What can a binder do with an arginine that stands on a loop, just past the end of a helix lined with valine, alanine and isoleucine? It can answer the charge, cover the greasy neighbors, or try both. That arginine belongs to the target, 3-isopropylmalate dehydrogenase from Fungi, an enzyme of leucine biosynthesis. The binder is a small protein of 92 residues, built from short strands and three helices.

The structures here are computed, and so are the outcomes: each mutation is judged by how a structure-predicting model rates the modelled interface, not by experiment. Whether any of these designs really binds is unknown.

Target sequence: MSAPKKIVVLPGDHVGQEITAEAIKVLKAISDVRSNVKFDFENHLIGGAAIDATGVPLPDEALEASKKADAVLLGAVGGPKWGYR

Starting design: GSPRLVPARTAAGHPAVAVERPDGSLELLDKNVPGFLAMRLAAELKRASSPEERRRLFDRFLDEAREFGFDLDLDEDERRRVLERIREDLRQ

Backbone model:
Amino acid sequence: MSAPKKIVVLPGDHVGQEITAEAIKVLKAISDVRSNVKFDFENHLIGGAAIDATGVPLPDEALEASKKADAVLLGAVGGPKWGYR
Amino acid sequence: GSPRLVPARTAAGHPAVAVERPDGSLELLDKNVPGFLAMRLAAELKRASSPEERRRLFDRFLDEAREFGFDLDLDEDERRRVLERIREDLRQ
């Protein structure tokens, strides 16, 4: 059985929360079917919410967690302006 | 100033993000490529019009994610079962 994959979730704003939540549903469906595939989700604030809470849009803790993760779900890049085709 | 996330591309041309620091330096977050792929897949599956299209999209996602170290190693039956579960979950 493999160790859980660390998934850092950076939803950002409300739209990003919805987009990242949909991706999480996909990952959970995979782990439900394949019992030896596990994900450990770690949420961090970025953008406006992070500014409100910490004074900066990308806190050091969020950045360092993202560098160590197996994957990062970044809601701000889920839209057309980030080149999805 | 403080660091921020900016659009970027991997060497292979995949969408990605970089951290732009106040001194103008950039650091690519290449581990976020599998996350982009998962988010793109979720949106594509909601728009897909046939089971065959959903299977092609899922197979492509698995192949691309493996290239970036996110290897899930699902067989054909497991892929079918995942897609049926995803249809249920994404409707909610």

The arginine is Arg34 of the target. In the starting model, binder residues 72 to 74 and Glu78 gather around it. Binder helix 3 lies along the target helix that ends at Val33, while helix 1 and the strands cover the target's Lys67, Leu74 and Trp82. Each trial changes the incumbent, the best-ranked design so far, and a mutation is carried forward only if its trial ranks better.

## Trial 1: A42S, K46L, E78R

Q: Two mutations fall on helix 1, A42S and K46L, and one on helix 3, E78R, which reverses a charge near the target's Arg34. What happens?

A: The predicted effect is neutral, and the incumbent stays. Glu78 forms a salt bridge with target Arg34 and packs against Val33; Arg78 keeps only the Val33 contact. Ser42 still touches target Glu22, as Ala42 does, and position 46 goes from a faint contact with Glu22 to none. Losing a salt bridge might be expected to cost something, but the ranking shows no such cost, and the contacts don't explain why.

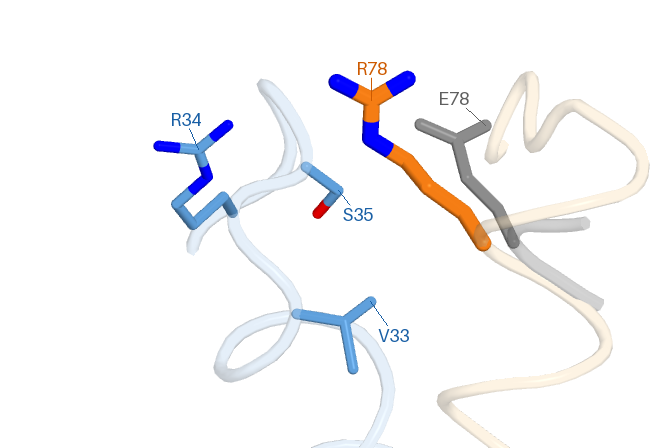
E78R, with the old side chain in gray, the new one in orange and target residues Val33, Arg34 and Ser35 in blue. Throughout, dashed lines are the polar contacts of just the one model drawn; the text counts only contacts that most of the models share.

## Trial 2: L72F

Q: Leu72 sits on the loop before helix 3. What if it becomes an aromatic residue, L72F?

A: The mutation is predicted to improve binding, and Phe72 joins the incumbent. Leu72 packs on target Ile30 and Val37, and its backbone hydrogen-bonds to Arg34. Phe72 keeps all of this and also reaches Phe39. The likely reason is size: a larger nonpolar side chain covers more of a nonpolar patch.

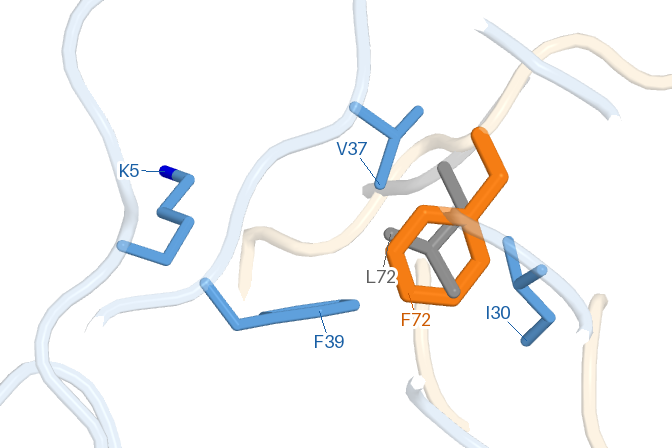
L72F beside target residues Lys5, Ile30, Val37 and Phe39.

## Trial 3: F36Y

Q: Phe36, on helix 1, has no steady contact in the incumbent. Does adding a hydroxyl with F36Y matter?

A: In silico it makes no real difference, so Phe36 stays. Tyr36 does pack on the target's Tyr84, a contact the incumbent lacks. One new contact at the rim, it seems, need not shift the prediction.

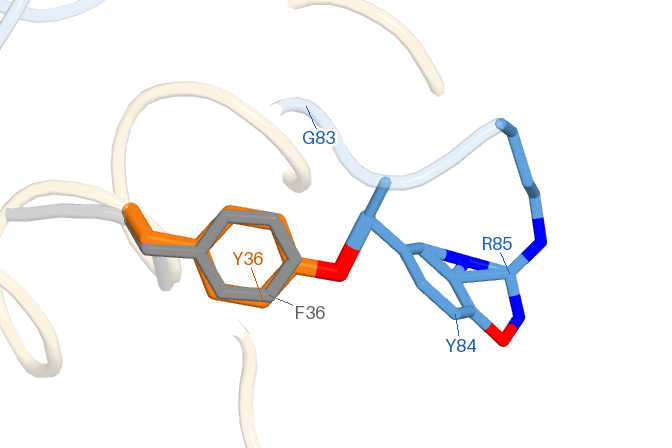
F36Y beside target residues Gly83, Tyr84 and Arg85.

## Trial 4: P15K, L41P

Q: P15K removes a proline from strand 2, and L41P puts one into helix 1. How does the pair fare?

A: It underperforms in silico, and the incumbent is kept. Neither residue has much direct contact to lose: position 15 moves from a faint touch on target Tyr84 to one on Trp82, and Leu41 only grazes Val26. Yet the whole pose shifts. Val19 loses Leu63, Glu27 loses its salt bridge with Lys67, and Leu29 loses Ser66, while Ala42, Phe58 and Phe61 gain contacts on Ala23 or Val26. Proline fits poorly inside a helix, so L41P is a plausible cause, though the trial doesn't separate the two mutations.

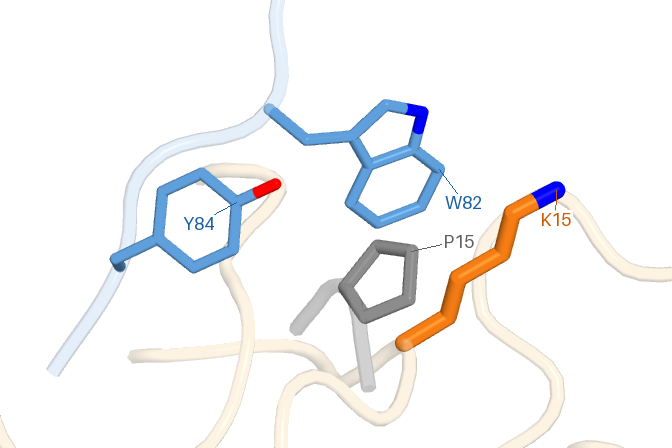
P15K beside target residues Trp82 and Tyr84.

## Trial 5: D73N, E78N, R81S

Q: Three charged residues near target Arg34 turn neutral: D73N on the loop, E78N and R81S on helix 3. Does the interface need those charges?

A: The calculation neither favors nor disfavors the set, and the incumbent is unchanged. Asp73 and Glu78 both form salt bridges with Arg34. Asn73 only grazes it, while Asn78 packs on it and on Val33. Ser81 still packs on Val33, as Arg81 does. Perhaps the remaining packing is enough here, since the lost charge pairs leave no mark on the ranking.

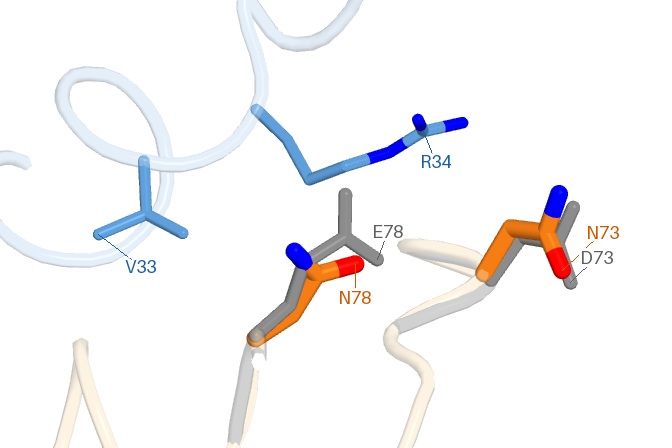
E78N and D73N beside target residues Val33 and Arg34.

## Trial 6: L5F, A42G

Q: L5F enlarges a nonpolar residue on strand 1, while A42G trims helix 1 to a bare glycine. Where does the balance fall?

A: It falls level: the predicted effect is about nil, and neither mutation is kept. Phe5 holds Leu5's contacts with target Leu58 and Leu74 and adds Leu10. Gly42 gives up Glu22 for a faint touch on Val26, and Lys31 no longer packs on Val72. A gain and a loss may be canceling, but the trial can't show it.

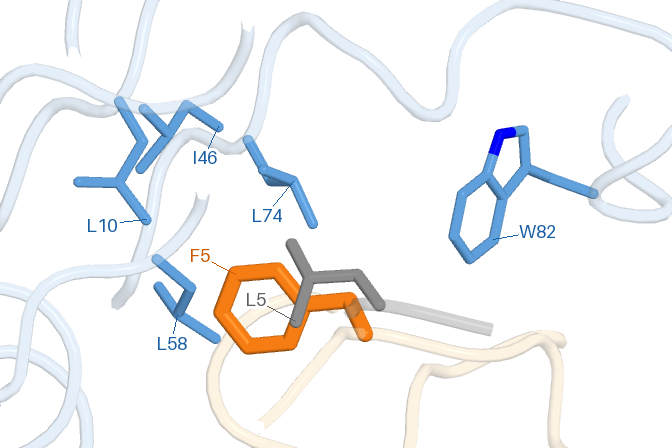
L5F beside target residues Leu10, Ile46, Leu58, Leu74 and Trp82.

## Trial 7: K31N, K46Y, E78Q

Q: Now three charged residues become uncharged: K31N and K46Y on helix 1, E78Q on helix 3. Is any of that charge missed?

A: Not visibly, as the trial ranks level with the incumbent, which stays. The side chain of Lys31 hydrogen-bonds to the target backbone at Lys67 and Ala69; that of Asn31 does so at Ser66 and Ala69, and the backbone pairing with Val72 survives. The salt bridges from Lys46 to Glu22 and from Glu78 to Arg34 both vanish, and Leu29 loses Ser66. Asparagine is polar enough to keep hydrogen bonding, which may be part of why so little changes.

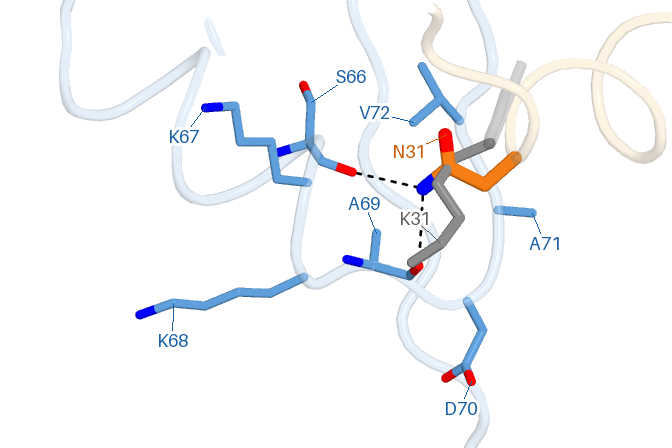
K31N beside target residues Ser66, Lys67, Lys68, Ala69, Asp70, Ala71 and Val72.

## Trial 8: L29F, A42Q, G69A

Q: Every mutation here adds bulk: L29F on the loop before helix 1, A42Q on helix 1, G69A on the loop after helix 2. Does filling space help?

A: The trio is disfavored by the calculation, and the incumbent holds. Locally it looks like progress. Phe29 adds Val72 to Leu29's contact with Ser66, and Gln42 hydrogen-bonds to Glu22 and its backbone while also packing on Val26. Residue 69 barely meets Lys5 either way. Elsewhere, Asp73 loses its salt bridge with Arg34, the backbone of Asp89 loses its hydrogen bond to Lys25, and Leu90 loses Glu22. The added bulk may disturb the fit farther along, but no single mutation can be blamed.

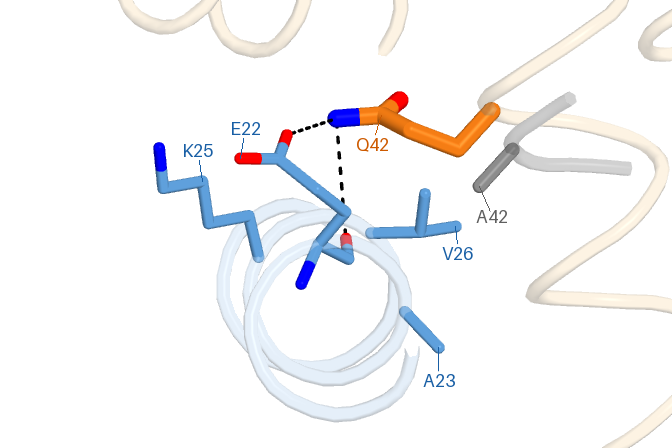
A42Q beside target residues Glu22, Ala23, Lys25 and Val26.

## Trial 9: N32Q, F36Y

Q: F36Y returns, this time with N32Q one helical turn earlier. Does company change the answer?

A: Together they are predicted to bind better, and both enter the incumbent. Asn32 barely meets target Val72, whereas Gln32 packs on Leu74 and hydrogen-bonds to Tyr84. Tyr36 and Pro15 now pack on Tyr84 too. Lys31 pays a little, losing its hydrogen bond to the Lys67 backbone and its packing on Val72. Since F36Y alone is neutral in the earlier trial, N32Q or the pairing probably matters, and glutamine's extra length may be what lets it reach.

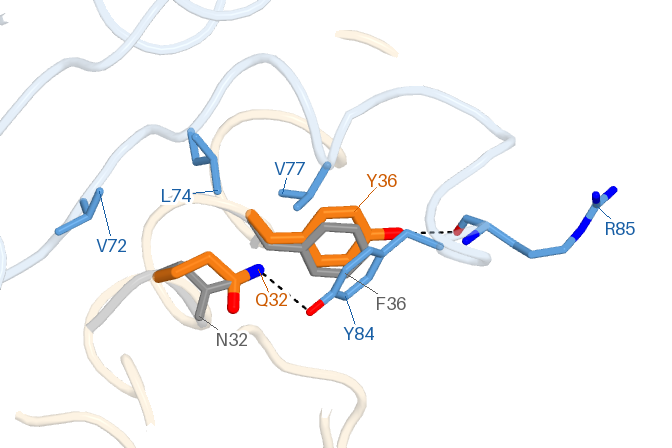
N32Q and F36Y beside target residues Val72, Leu74, Val77, Tyr84 and Arg85.

## Trial 10: Y36H, R40Y, F72I

Q: Y36H and R40Y alter helix 1, and F72I swaps the loop's aromatic ring for a branched aliphatic chain. What follows?

A: The set is predicted to impair binding, and the incumbent remains. His36 loses Tyr84, and position 40 has no steady contact before or after. Ile72 still packs on Ile30 and Val37 but misses Phe39, and its backbone no longer hydrogen-bonds to Arg34. The smaller residue at 72 probably contributes, in line with the L72F trial, but the other mutations may share in the loss.

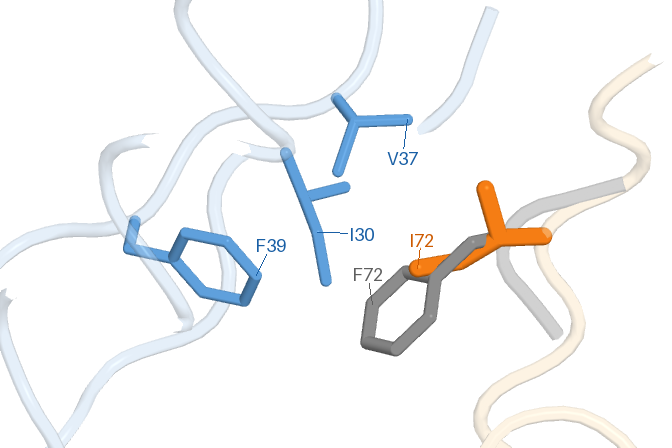
F72I beside target residues Ile30, Val37 and Phe39.

## Trial 11: D89A

Q: Asp89 lies near the end of helix 3, by the target's Lys25. Is its negative charge needed there?

A: Apparently not: D89A leaves the prediction where it was, and Asp89 stays. Ala89 keeps both the backbone hydrogen bond to Lys25 and the packing on it. Because the hydrogen bond comes from the binder's backbone, the side chain can plausibly change without breaking it.

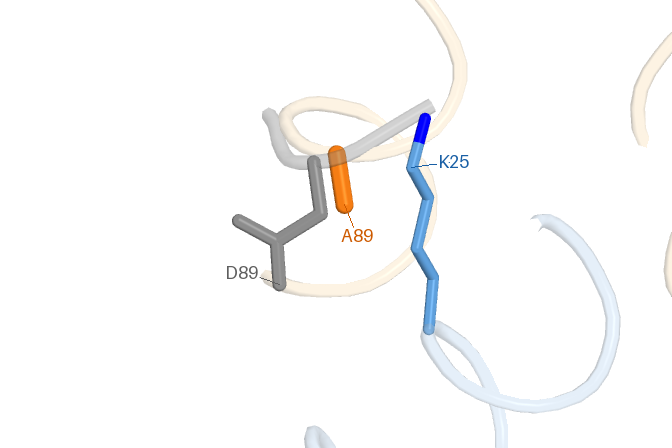
D89A beside target residue Lys25.

## Trial 12: Q92A

Q: Gln92 is the binder's last residue. Does shortening it with Q92A register?

A: No change is predicted, and the incumbent stands. Gln92 only grazes target Lys25, and Ala92 has no steady contact. There is little at this end to lose.

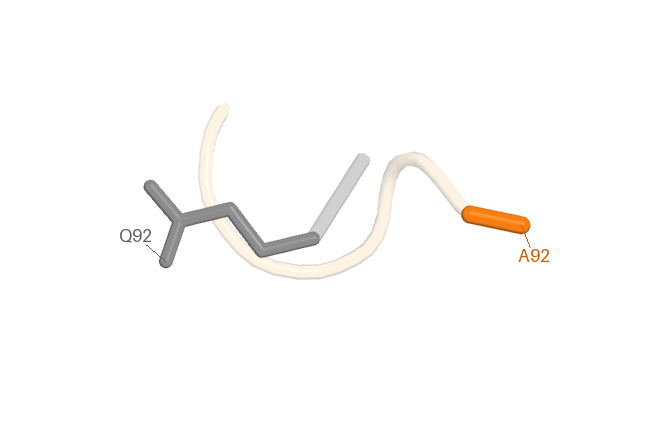
Q92A, with the old binder laid onto the new pose and no target residue close enough to be drawn.

## Trial 13: F61L, F72L

Q: F72L restores the loop's original leucine, and F61L trims a second aromatic residue, on helix 2. How much rides on these rings?

A: A great deal, by this prediction: the pair is expected to bind far worse, and the incumbent is kept. Leu72 holds Ile30, Val37 and the backbone hydrogen bond to Arg34 but loses Phe39. Phe61 has only a faint contact with Ile30, and Leu61 has none. Farther off, Pro7 loses Trp82, while Pro15 and the backbone of Ala16 lose Tyr84. Less aromatic surface at 72 fits the direction of the result, but Phe61's share is unknown.

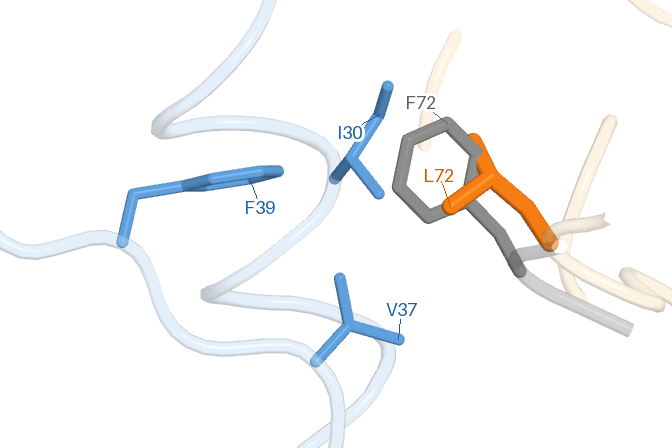
F72L beside target residues Ile30, Val37 and Phe39.

## Trial 14: M39A, V82I, D89V

Q: M39A shortens a long nonpolar side chain on helix 1, while V82I and D89V add nonpolar bulk to helix 3. Do these offset each other?

A: They don't, and the trial underperforms in silico, leaving the incumbent in place. Met39 packs on target Ile19, Ala23 and Leu74; Ala39 only brushes the first two. Ile82 keeps all of Val82's contacts, with Ala29, Ile30 and Val33, and Val89 still packs on Lys25 but without the backbone hydrogen bond. The lost reach of Met39 is the clearest local change, though this trial alone doesn't prove it decisive.

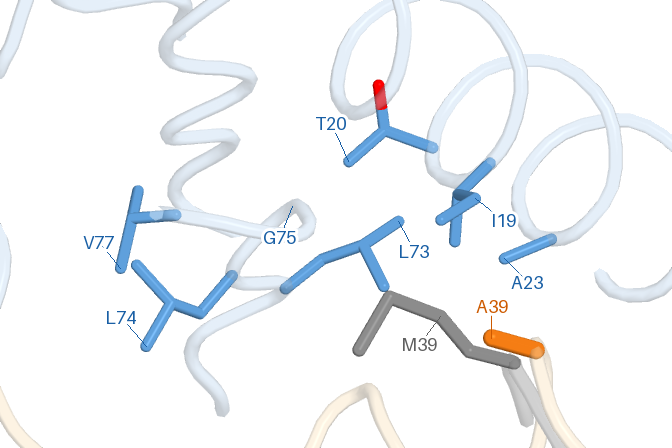
M39A beside target residues Ile19, Thr20, Ala23, Leu73, Leu74, Gly75 and Val77.

## Trial 15: R21Y, D30E, D89A

Q: Arg21, on strand 2, faces another positive charge, the target's Lys67. What if R21Y replaces it, along with D30E at the start of helix 1 and D89A again on helix 3?

A: The calculation favors the trio, and all three are carried forward. Tyr21 hydrogen-bonds to Lys67 where Arg21 sets like charge against it, and Pro3 gains Leu63. Residue 30 has no steady contact in either form, and Ala89 keeps its hold on Lys25. Pro15 and the Ala16 backbone lose Tyr84. Removing the charge clash is a reasonable explanation; D89A is neutral alone, but D30E is never separated from R21Y.

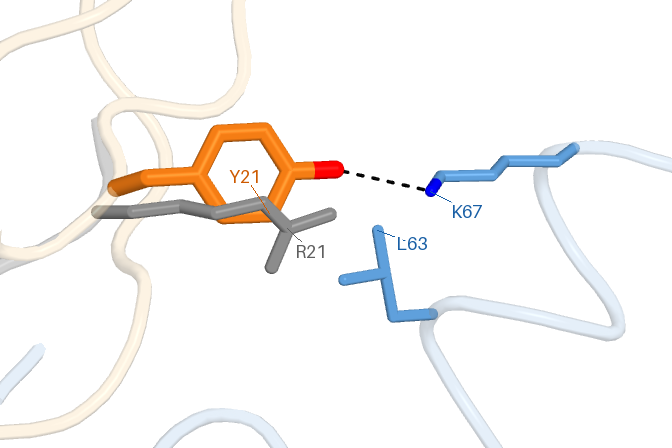
R21Y beside target residues Leu63 and Lys67.

## Trial 16: M39A

Q: What does M39A do on its own?

A: It is predicted to bind worse, so Met39 stays. Again Ala39 loses Leu74 and only brushes Ile19 and Ala23. Lys31 and Ala38 pick up some contacts, while Phe58 loses Ile30 and Leu90 loses Lys25. With no other mutation present, the loss follows from this one, probably because alanine is too short to fill the nonpolar site.

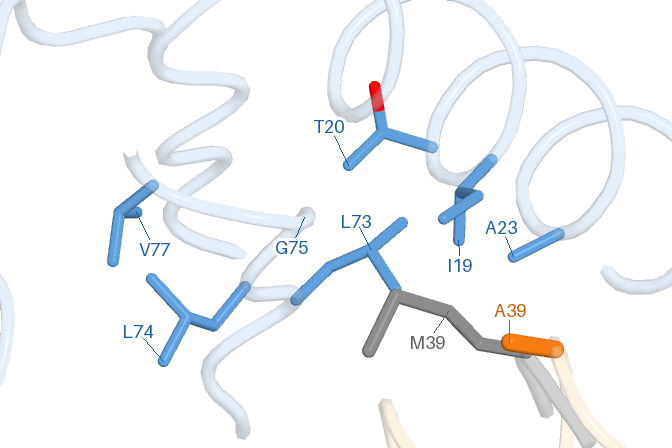
M39A beside target residues Ile19, Thr20, Ala23, Leu73, Leu74, Gly75 and Val77.

## Trial 17: L29K, L90T

Q: Two leucines turn polar: L29K before helix 1 and L90T near the end of helix 3. Can the interface absorb that?

A: The predicted effect is strongly negative, and the incumbent stays. Leu29 packs on Ser66, but Lys29 merely approaches Lys67, whose salt bridge with Glu27 disappears. Thr90 only grazes Glu22 and loses Lys25, and Gln32 loses Val77. Placing a positive charge near Lys67 is a likely part of the harm, though the two mutations aren't separated.

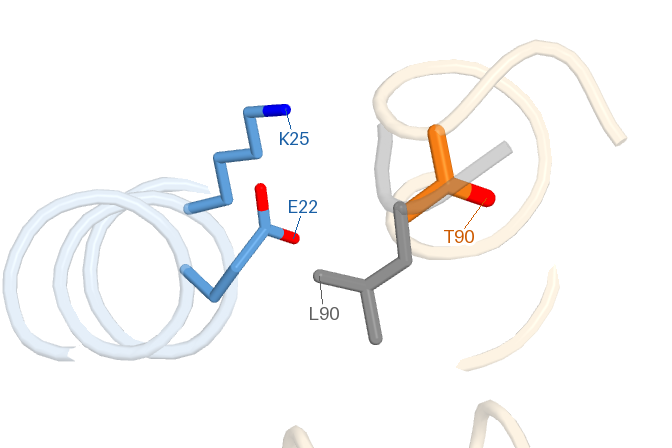
L90T beside target residues Glu22 and Lys25.

## Trial 18: Y21H, M39L

Q: Y21H tests the new tyrosine, and M39L exchanges one nonpolar side chain for another. Does either choice prove particular?

A: The pair ranks level with the incumbent, which is kept. His21 loses the hydrogen bond to Lys67 and only grazes Leu63. Leu39 packs on Ile19, Thr20 and Ala23 but gives up Leu74. Leucine may be nonpolar and large enough to stand in for methionine, and the tyrosine's hydrogen bond isn't shown to be essential.

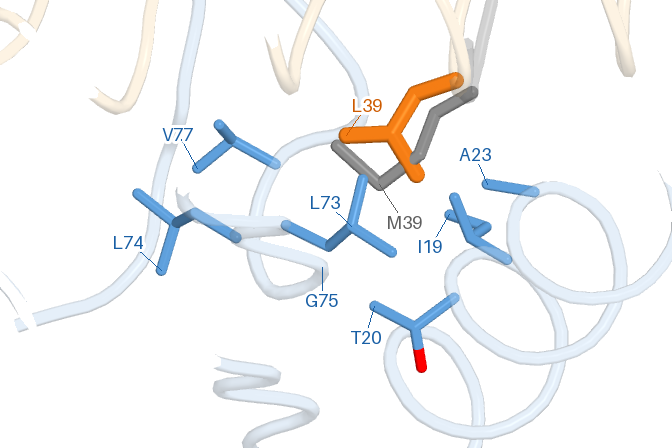
M39L beside target residues Ile19, Thr20, Ala23, Leu73, Leu74, Gly75 and Val77.

## The final design

The overall best is the incumbent from the trial of R21Y, D30E and D89A, which also carries L72F, N32Q and F36Y. It is predicted to bind far better than the starting design, and the model is confident of its interface.

Final design: GSPRLVPARTAAGHPAVAVEYPDGSLELLEKQVPGYLAMRLAAELKRASSPEERRRLFDRFLDEAREFGFDFDLDEDERRRVLERIREALRQ

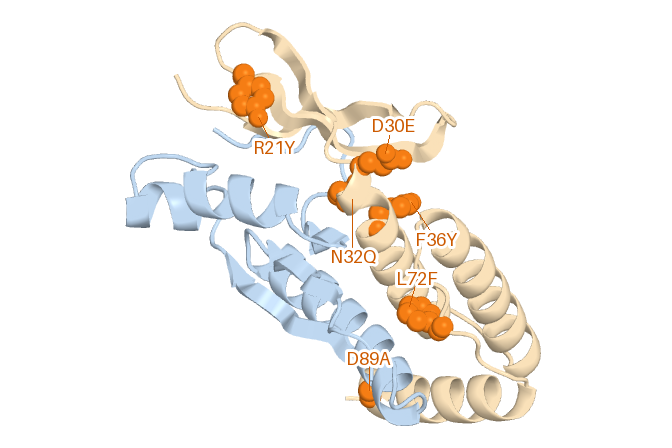
The whole final complex, with the target in pale blue, the binder in pale orange and the side chains that differ from the start as orange spheres.

## What this target wants from a binder

Q: Which positions carry the interface, and what does each one need?

A: The predictions most clearly favor a large aromatic residue at 72, over target Ile30, Val37 and Phe39. Phenylalanine improves on leucine there by itself, and both trials that shrink it rank worse, though in company. Position 39 needs a sizeable nonpolar side chain against Ile19 and Ala23: alanine alone is disfavored, while leucine appears tolerable. Glutamine at 32 with tyrosine at 36 is favored beside Leu74 and Tyr84, but tyrosine alone adds nothing clear.

Near Lys67, the predictions favor avoiding added positive charge. An uncharged residue at 21 looks better than arginine, and lysine at 29 belongs to a strongly disfavored pair. Leucine at 29 and 90 is the safer choice, with the blame between them unresolved.

Around Arg34, salt bridges from 73 and 78 are present in the final model, yet the trials that remove them rank level, so they look optional. At 89 the backbone does the work and alanine suffices. Along the target helix, Val82, Arg85 and Ile86 make steady contacts, but 85 and 86 are never varied and 82 only in company, so their importance is untested. Finally, proline within helix 1 and extra bulk at 29, 42 and 69 together are best avoided, with the caution that neither trial isolates a single cause.